# Nanobody mutations against a stress-response A/B barrel domain-containing protein

Target, a stress-response A/B barrel domain-containing protein: MILHQVAFTWRESVSDDDVRALTAALTEMATQIPSIRSYVAAPNLRVRPSDVDYAIAAIVDDEAGLAGYLDHPAHLAVYESHLGPMLASRHASQLPLSAGTLTA

Starting nanobody, numbered sequentially along the chain: QVQLVESGGGLVQAGDSLRVSCAGSGFDFSEYFMGWFRQAPGKEREFVASISDYGSAYYADSVRGRFTISRDNAESMMYLQMNSLKPEDTAVYYCAAGLGGPSESFFRKYAEYWGQGTQVTVSS

Predicted starting complex, target first:
Amino acid sequence: MILHQVAFTWRESVSDDDVRALTAALTEMATQIPSIRSYVAAPNLRVRPSDVDYAIAAIVDDEAGLAGYLDHPAHLAVYESHLGPMLASRHASQLPLSAGTLTA
Amino acid sequence: QVQLVESGGGLVQAGDSLRVSCAGSGFDFSEYFMGWFRQAPGKEREFVASISDYGSAYYADSVRGRFTISRDNAESMMYLQMNSLKPEDTAVYYCAAGLGGPSESFFRKYAEYWGQGTQVTVSS
Repeated sequence: MILHQVAFTWRESVSDDDVRALTAALTEMATQIPSIRSYVAAPNLRVRPSDVDYAIAAIVDDEAGLAGYLDHPAHLAVYESHLGPMLASRHASQLPLSAGTLTA
Repeated sequence: QVQLVESGGGLVQAGDSLRVSCAGSGFDFSEYFMGWFRQAPGKEREFVASISDYGSAYYADSVRGRFTISRDNAESMMYLQMNSLKPEDTAVYYCAAGLGGPSESFFRKYAEYWGQGTQVTVSS
């Protein structure tokens, strides 16, 4: 299994309403993509000082499942409608996971 | 300073192959969606192909099956392999970089960085 993570920073024009709309869109997107086993998207809590505004994490089975998620029409639509106008930067990582090694 | 530098253009005959390259510097190349556009004399710049940060490729209908886009994130390079070239492929080819997605409409609207272009000429 793979843990896919992305950290985002926003352009100056991005409002709290834009972020709420993004979160709703990402949550709905995750229900439509079969290869996503688990998903979270939220503003950075900023428990420690941070330049990151927002992050997502997704658990998928393998690299084919990741490609199916990233290329899914529902995911592309979120980029076009929300993330594209909002992003100043992004940074992605993929971590290997054994089944059941990361839990809430 | 961000730079995108195309190379590999030239004059070829119809039916030939040619590979153009784009070198990126001054930004985190692996985090960007990359794309190729082209502009023939007297025409608007048109989408050719794009590639996601993960390597998934998207093509205009006019080039699908003939052109192959690829990237090497370790070397900060993007490539366009152009096979079965036609006179109508004659154009200046530009590379572009953006953050918000690989779709044609997004690159047309929101691409942040553009190269200077490389000339490809296909004679009959």

All structures and changes in binding described here are computed, not measured.

## Round 1: Y to R at position 110

Q: What happens when the binder's CDR3 trades a ring for a positive charge?

A: The mutation is predicted to weaken binding. Y110 rests against target P85, whereas R110 yields no reliable pose. A ring may suit that proline better. The starting design remains the reference.

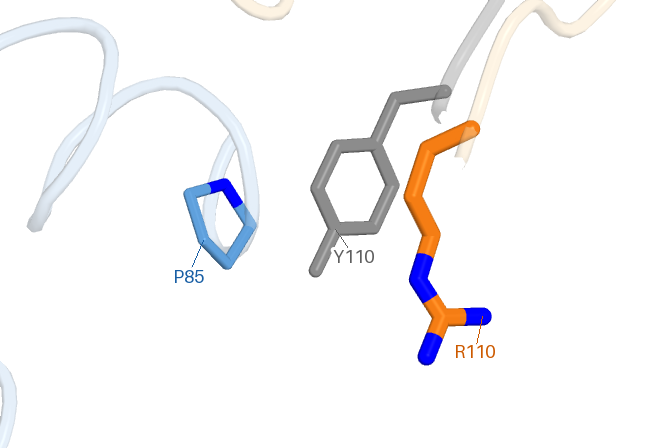
Y to R at position 110 near target P85, with the old side chain gray, the new one orange and target residues blue. The close-ups each come from a single predicted structure, whose polar contacts are dashed; only those that persist from model to model count as bonds in the text.

## Round 2: E to Q at position 31, F to Y at position 106

Q: How do these conservative CDR1 and CDR3 mutations fare together?

A: The pair is predicted to be tolerated, without gain. Q31 loses the salt bridge and packing with target R90 but keeps its backbone hydrogen bond to that residue and its contacts with H91 and A92. Either ring at 106 meets target G84. Neither mutation is kept.

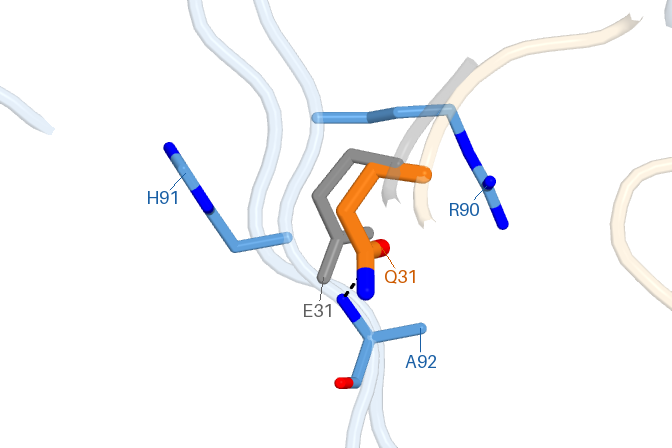
E to Q at position 31, with target R90, H91 and A92.

## Round 3: Y to W at position 54

Q: What does a larger ring do in CDR2?

A: It is predicted to strengthen binding. W54 retains the packing on target L70 and adds a hydrogen bond to D71, so the indole may suit this partly greasy, partly polar patch. Binder F106 shifts from target G84 to E80, while Y110 picks up G84. This design becomes the reference.

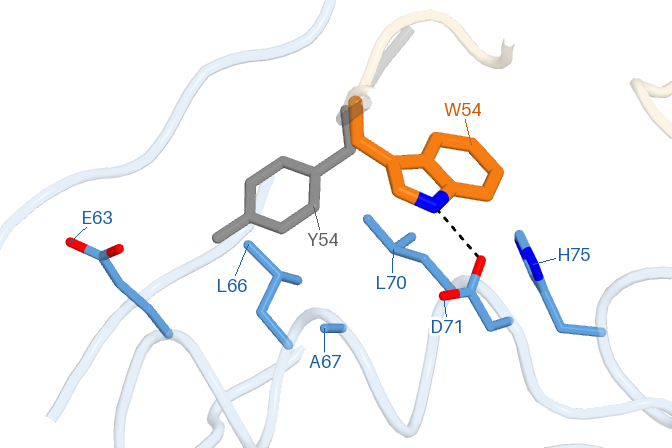
Y to W at position 54, with target residues including L70 and D71.

## Round 4: F to N at position 106

Q: How does a small amide compare with this CDR3 ring?

A: The mutation is predicted to be advantageous. Both residues lie against target E80, but N106 also hydrogen-bonds to its backbone. That may outweigh the loss of binder E31's backbone bond to target R90 and binder E112's salt bridge with target R11. N106 joins W54 in the reference.

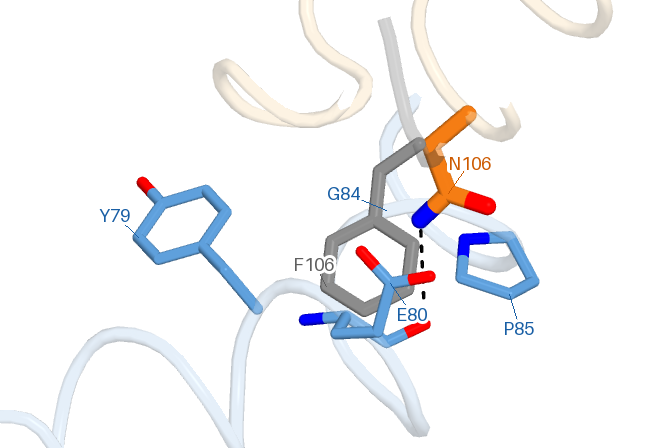
F to N at position 106, with the old binder laid onto the new pose beside target Y79, E80, G84 and P85.

## Round 5: F to L at position 33

Q: Can leucine stand in for this CDR1 aromatic?

A: The swap is predicted to be damaging. F33 packs against target Y79, while L33 makes no lasting contact, probably for lack of reach. Binder N106 also loses its bond to the backbone of target E80. F33 stays.

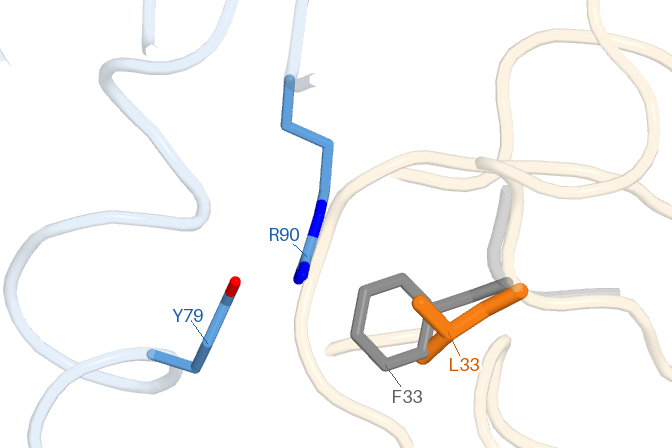
F to L at position 33, with target Y79 and R90.

## Round 6: N to Q at position 106

Q: What follows from lengthening the amide by one carbon?

A: Binding is predicted to weaken. Q106 makes the same packing and backbone hydrogen bond with target E80, so the contacts do not explain the difference. N106 stays.

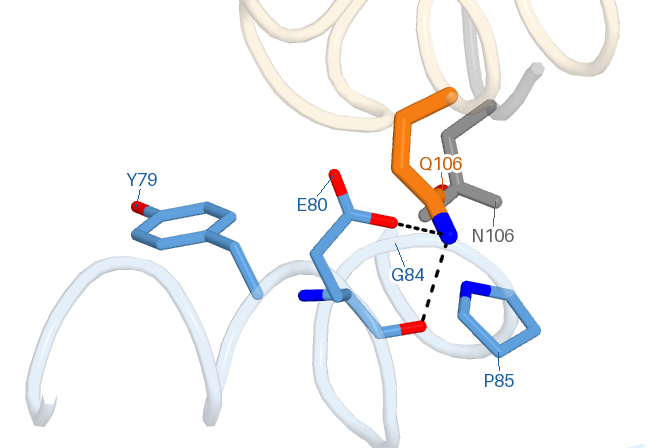
N to Q at position 106, with target Y79, E80, G84 and P85.

## Round 7: S to G at position 105

Q: Does this CDR3 hydroxyl matter?

A: Its removal is predicted to leave binding about the same. S105 hydrogen-bonds to target E80, and G105 has no persistent contact, suggesting that this bond contributes little. The reference is unchanged.

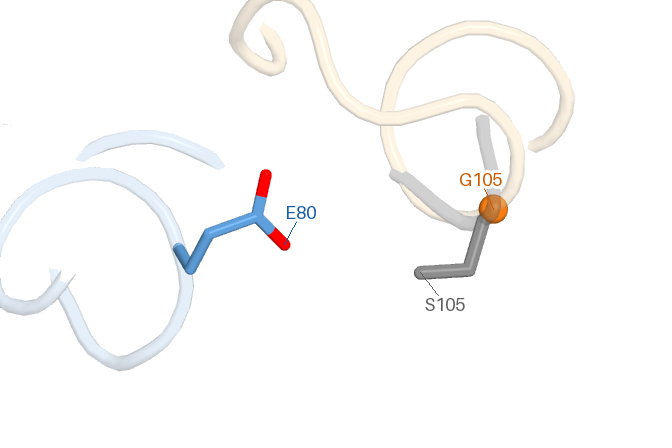
S to G at position 105, with target E80.

## Round 8: D to E at position 53, L to I at position 99

Q: What comes of a longer acid in CDR2 and a leucine isomer in CDR3?

A: Together they are predicted to weaken binding. E53 preserves the salt bridge with target R90. I99 still meets target L87, A88 and S89 but loses L99's packing on R90. That loss may matter, though neither mutation is tested alone. Both are dropped.

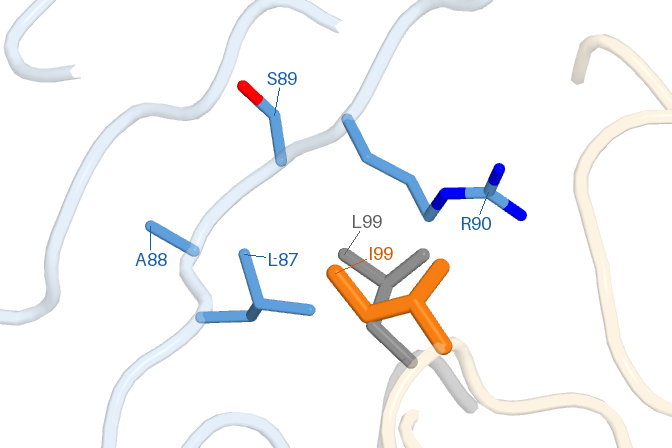
L to I at position 99, with target L87, A88, S89 and R90.

## Round 9: E to Q at position 31, S to L at position 103

Q: How does glutamine at 31 fare alongside a CDR3 leucine?

A: This pair is predicted to be advantageous. Q31 gives up packing on target R90 but keeps H91 and the hydrogen bond to A92's backbone. L103 replaces serine's hydrogen bond to target E80 with packing, plausibly along the glutamate's carbon stem. Neither mutation can be credited alone, and both enter the reference.

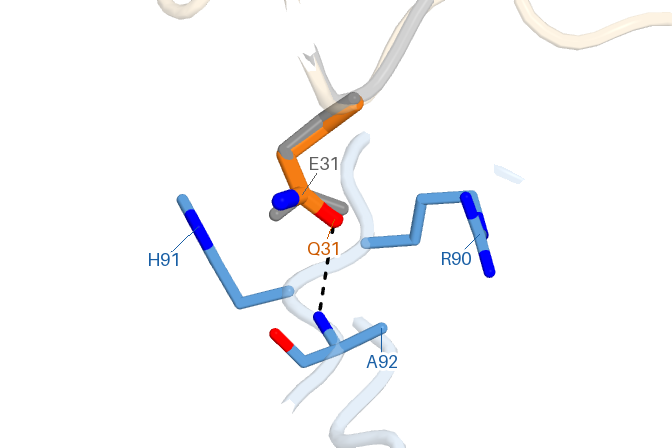
E to Q at position 31, with target R90, H91 and A92.

## Round 10: P to W at position 102

Q: What does a bulky aromatic do in place of this CDR3 proline?

A: It is predicted to be damaging. Both residues lean on target L76, so the contacts offer no explanation, although proline's rigidity may help shape the loop. P102 stays.

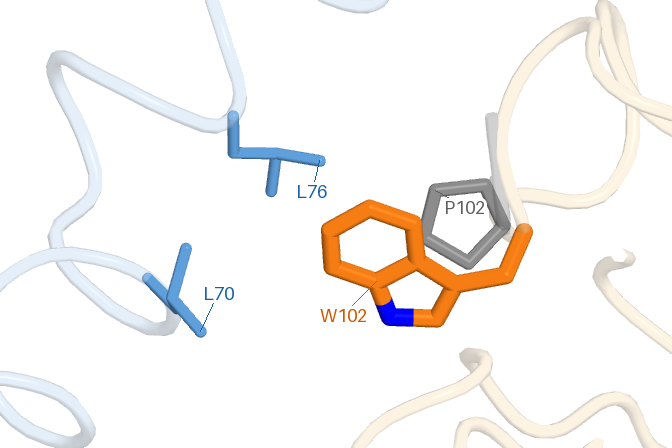
P to W at position 102, with target L70 and L76.

## Round 11: Y to F at position 110

Q: Does this tyrosine need its hydroxyl?

A: The mutation is predicted to be tolerated, with no clear change. F110 covers target R11, G84 and P85 just as Y110 does. Together with round 1, this suggests that the ring is what counts. The reference retains Y110.

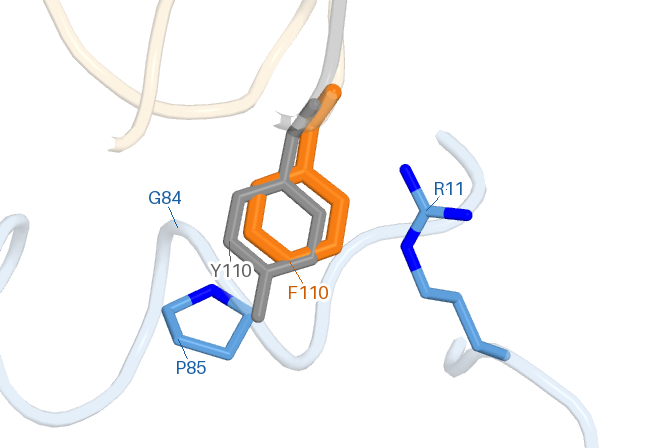
Y to F at position 110, with target R11, G84 and P85.

## Round 12: G to Y at position 101

Q: What happens when this CDR3 glycine gains a ring?

A: Binding is predicted to weaken greatly. G101 only grazes target Y79. Y101 packs on Y79 and L76, but binder P102 loses its own contact with L76, suggesting that the ring displaces the loop. G101 stays.

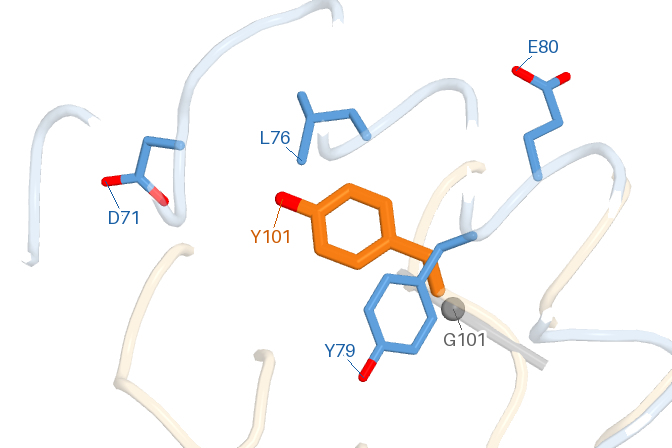
G to Y at position 101, with target D71, L76, Y79 and E80.

## Round 13: G to Y at position 100

Q: How does the neighboring glycine respond to the same mutation?

A: The change is predicted to be highly damaging. G100 lightly brushes target Y79, E80 and G84, while Y100 packs on G84 and hydrogen-bonds to R11. Binder S105 and N106 gain hydrogen bonds to target E80 and the Y79 backbone, respectively. These gains leave the outcome unexplained, though the loop may need glycine's compactness or backbone freedom. G100 stays.

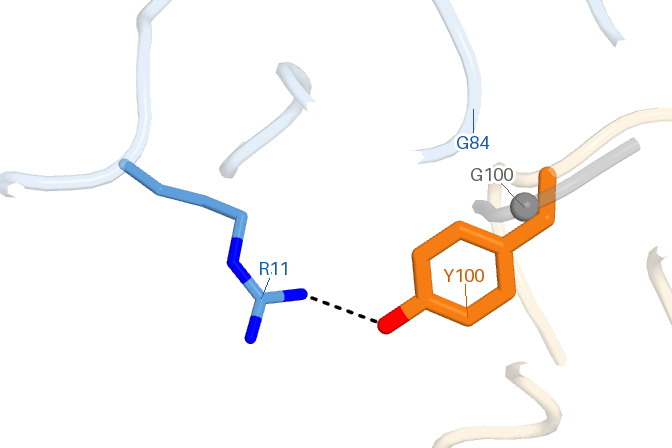
G to Y at position 100, with target R11 and G84.

## Round 14: L to E at position 99

Q: What is the effect of an acid at this CDR3 position?

A: It is predicted to weaken binding. L99 lies across target L87, S89 and R90. E99 keeps S89 and forms a salt bridge with R90, which binder F33 now also touches, but it loses L87. The charge pair apparently cannot replace leucine's nonpolar fit. L99 stays.

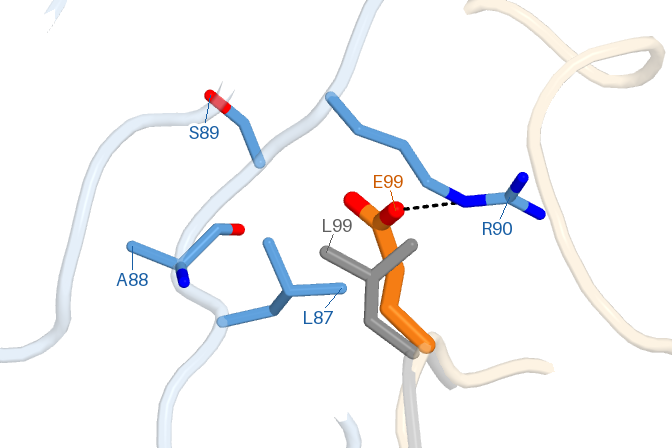
L to E at position 99, with target L87, A88, S89 and R90.

## Round 15: G to R at position 101

Q: How does a long, flexible side chain fare here?

A: Arginine is predicted to weaken binding sharply. Where G101 skims target Y79, R101 gives no dependable pose to interpret. As with tyrosine, lack of room is a plausible cause. The reference stands.

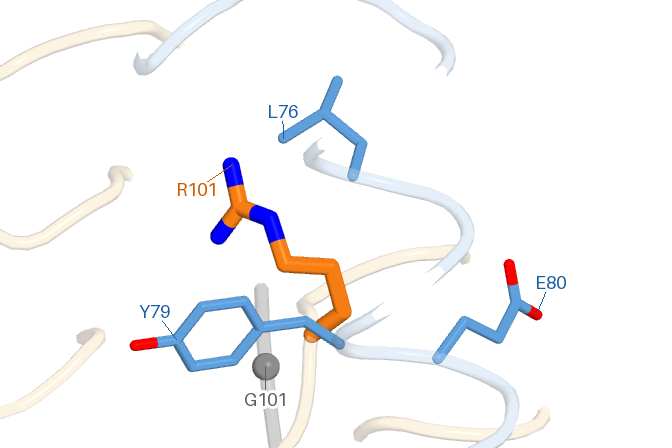
G to R at position 101, with target L76, Y79 and E80.

## Round 16: L to K at position 99

Q: What does a positive charge do at 99?

A: It is predicted to be severely damaging. K99 keeps only target S89, losing L87 and R90. Repulsion from R90 could explain why lysine fares worse than glutamate. L99 is retained.

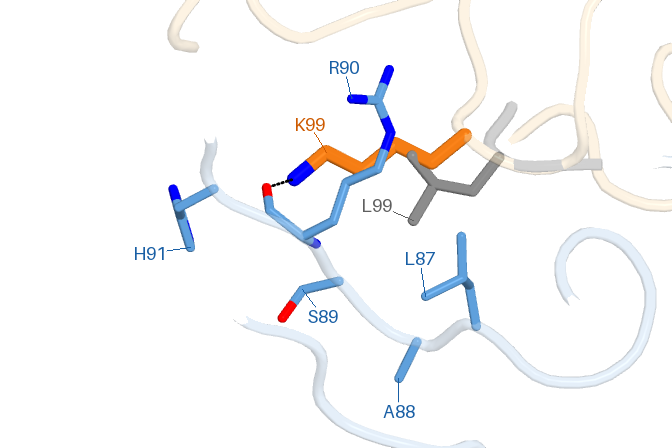
L to K at position 99, with target L87, A88, S89, R90 and H91.

## Round 17: G to S at position 101, P to W at position 102

Q: What results from changing these CDR3 neighbors together?

A: The pair is predicted to weaken binding greatly. S101 has only glancing contact with target Y79 and now G84, and W102 meets target L76 as proline does. W102 alone costs less, suggesting that even serine disturbs the loop at 101, at least beside tryptophan. Neither is kept.

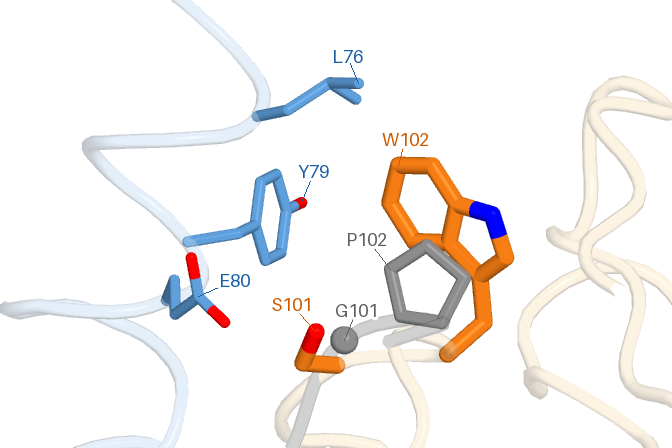
G to S at position 101 and P to W at position 102, with target L76, Y79 and E80.

## The resulting design

The best design comes from round 9 and carries E to Q at position 31, Y to W at position 54, S to L at position 103 and F to N at position 106. It is predicted to bind much more strongly than the start, with a confidently modelled interface.

Its sequence: QVQLVESGGGLVQAGDSLRVSCAGSGFDFSQYFMGWFRQAPGKEREFVASISDWGSAYYADSVRGRFTISRDNAESMMYLQMNSLKPEDTAVYYCAAGLGGPLESNFRKYAEYWGQGTQVTVSS

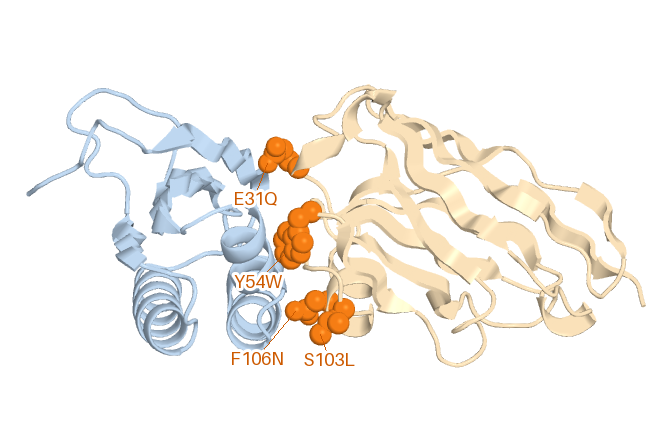
The whole final complex, with the target pale blue, the binder pale orange and side chains that differ from the start as orange spheres.

## What this target wants from a binder

Along the target's helices, the predictions favor tryptophan at binder position 54 against L70, an aromatic at 33 against Y79, and proline at 102 against L76. At target E80 they favor a short amide at 106 that bonds to the backbone, with leucine packing from 103, a mutation tested only together with Q31. A ring at 110, tyrosine or phenylalanine, covers target R11, G84 and P85.

At the target's strand and adjoining loop, they favor leucine at 99 across L87, S89 and R90. Binder Q31 meets target H91 and the A92 backbone. Binder D53 pairs with target R90, and binder S56 hydrogen-bonds to target D71, though neither is tested alone.

The predictions argue against replacing the binder's glycines at 100 and 101, putting either charge at 99, or using leucine at 33, tryptophan at 102, glutamine at 106 or arginine at 110. Extra contacts do not by themselves bring stronger predicted binding, particularly where they may disturb the shape of CDR3.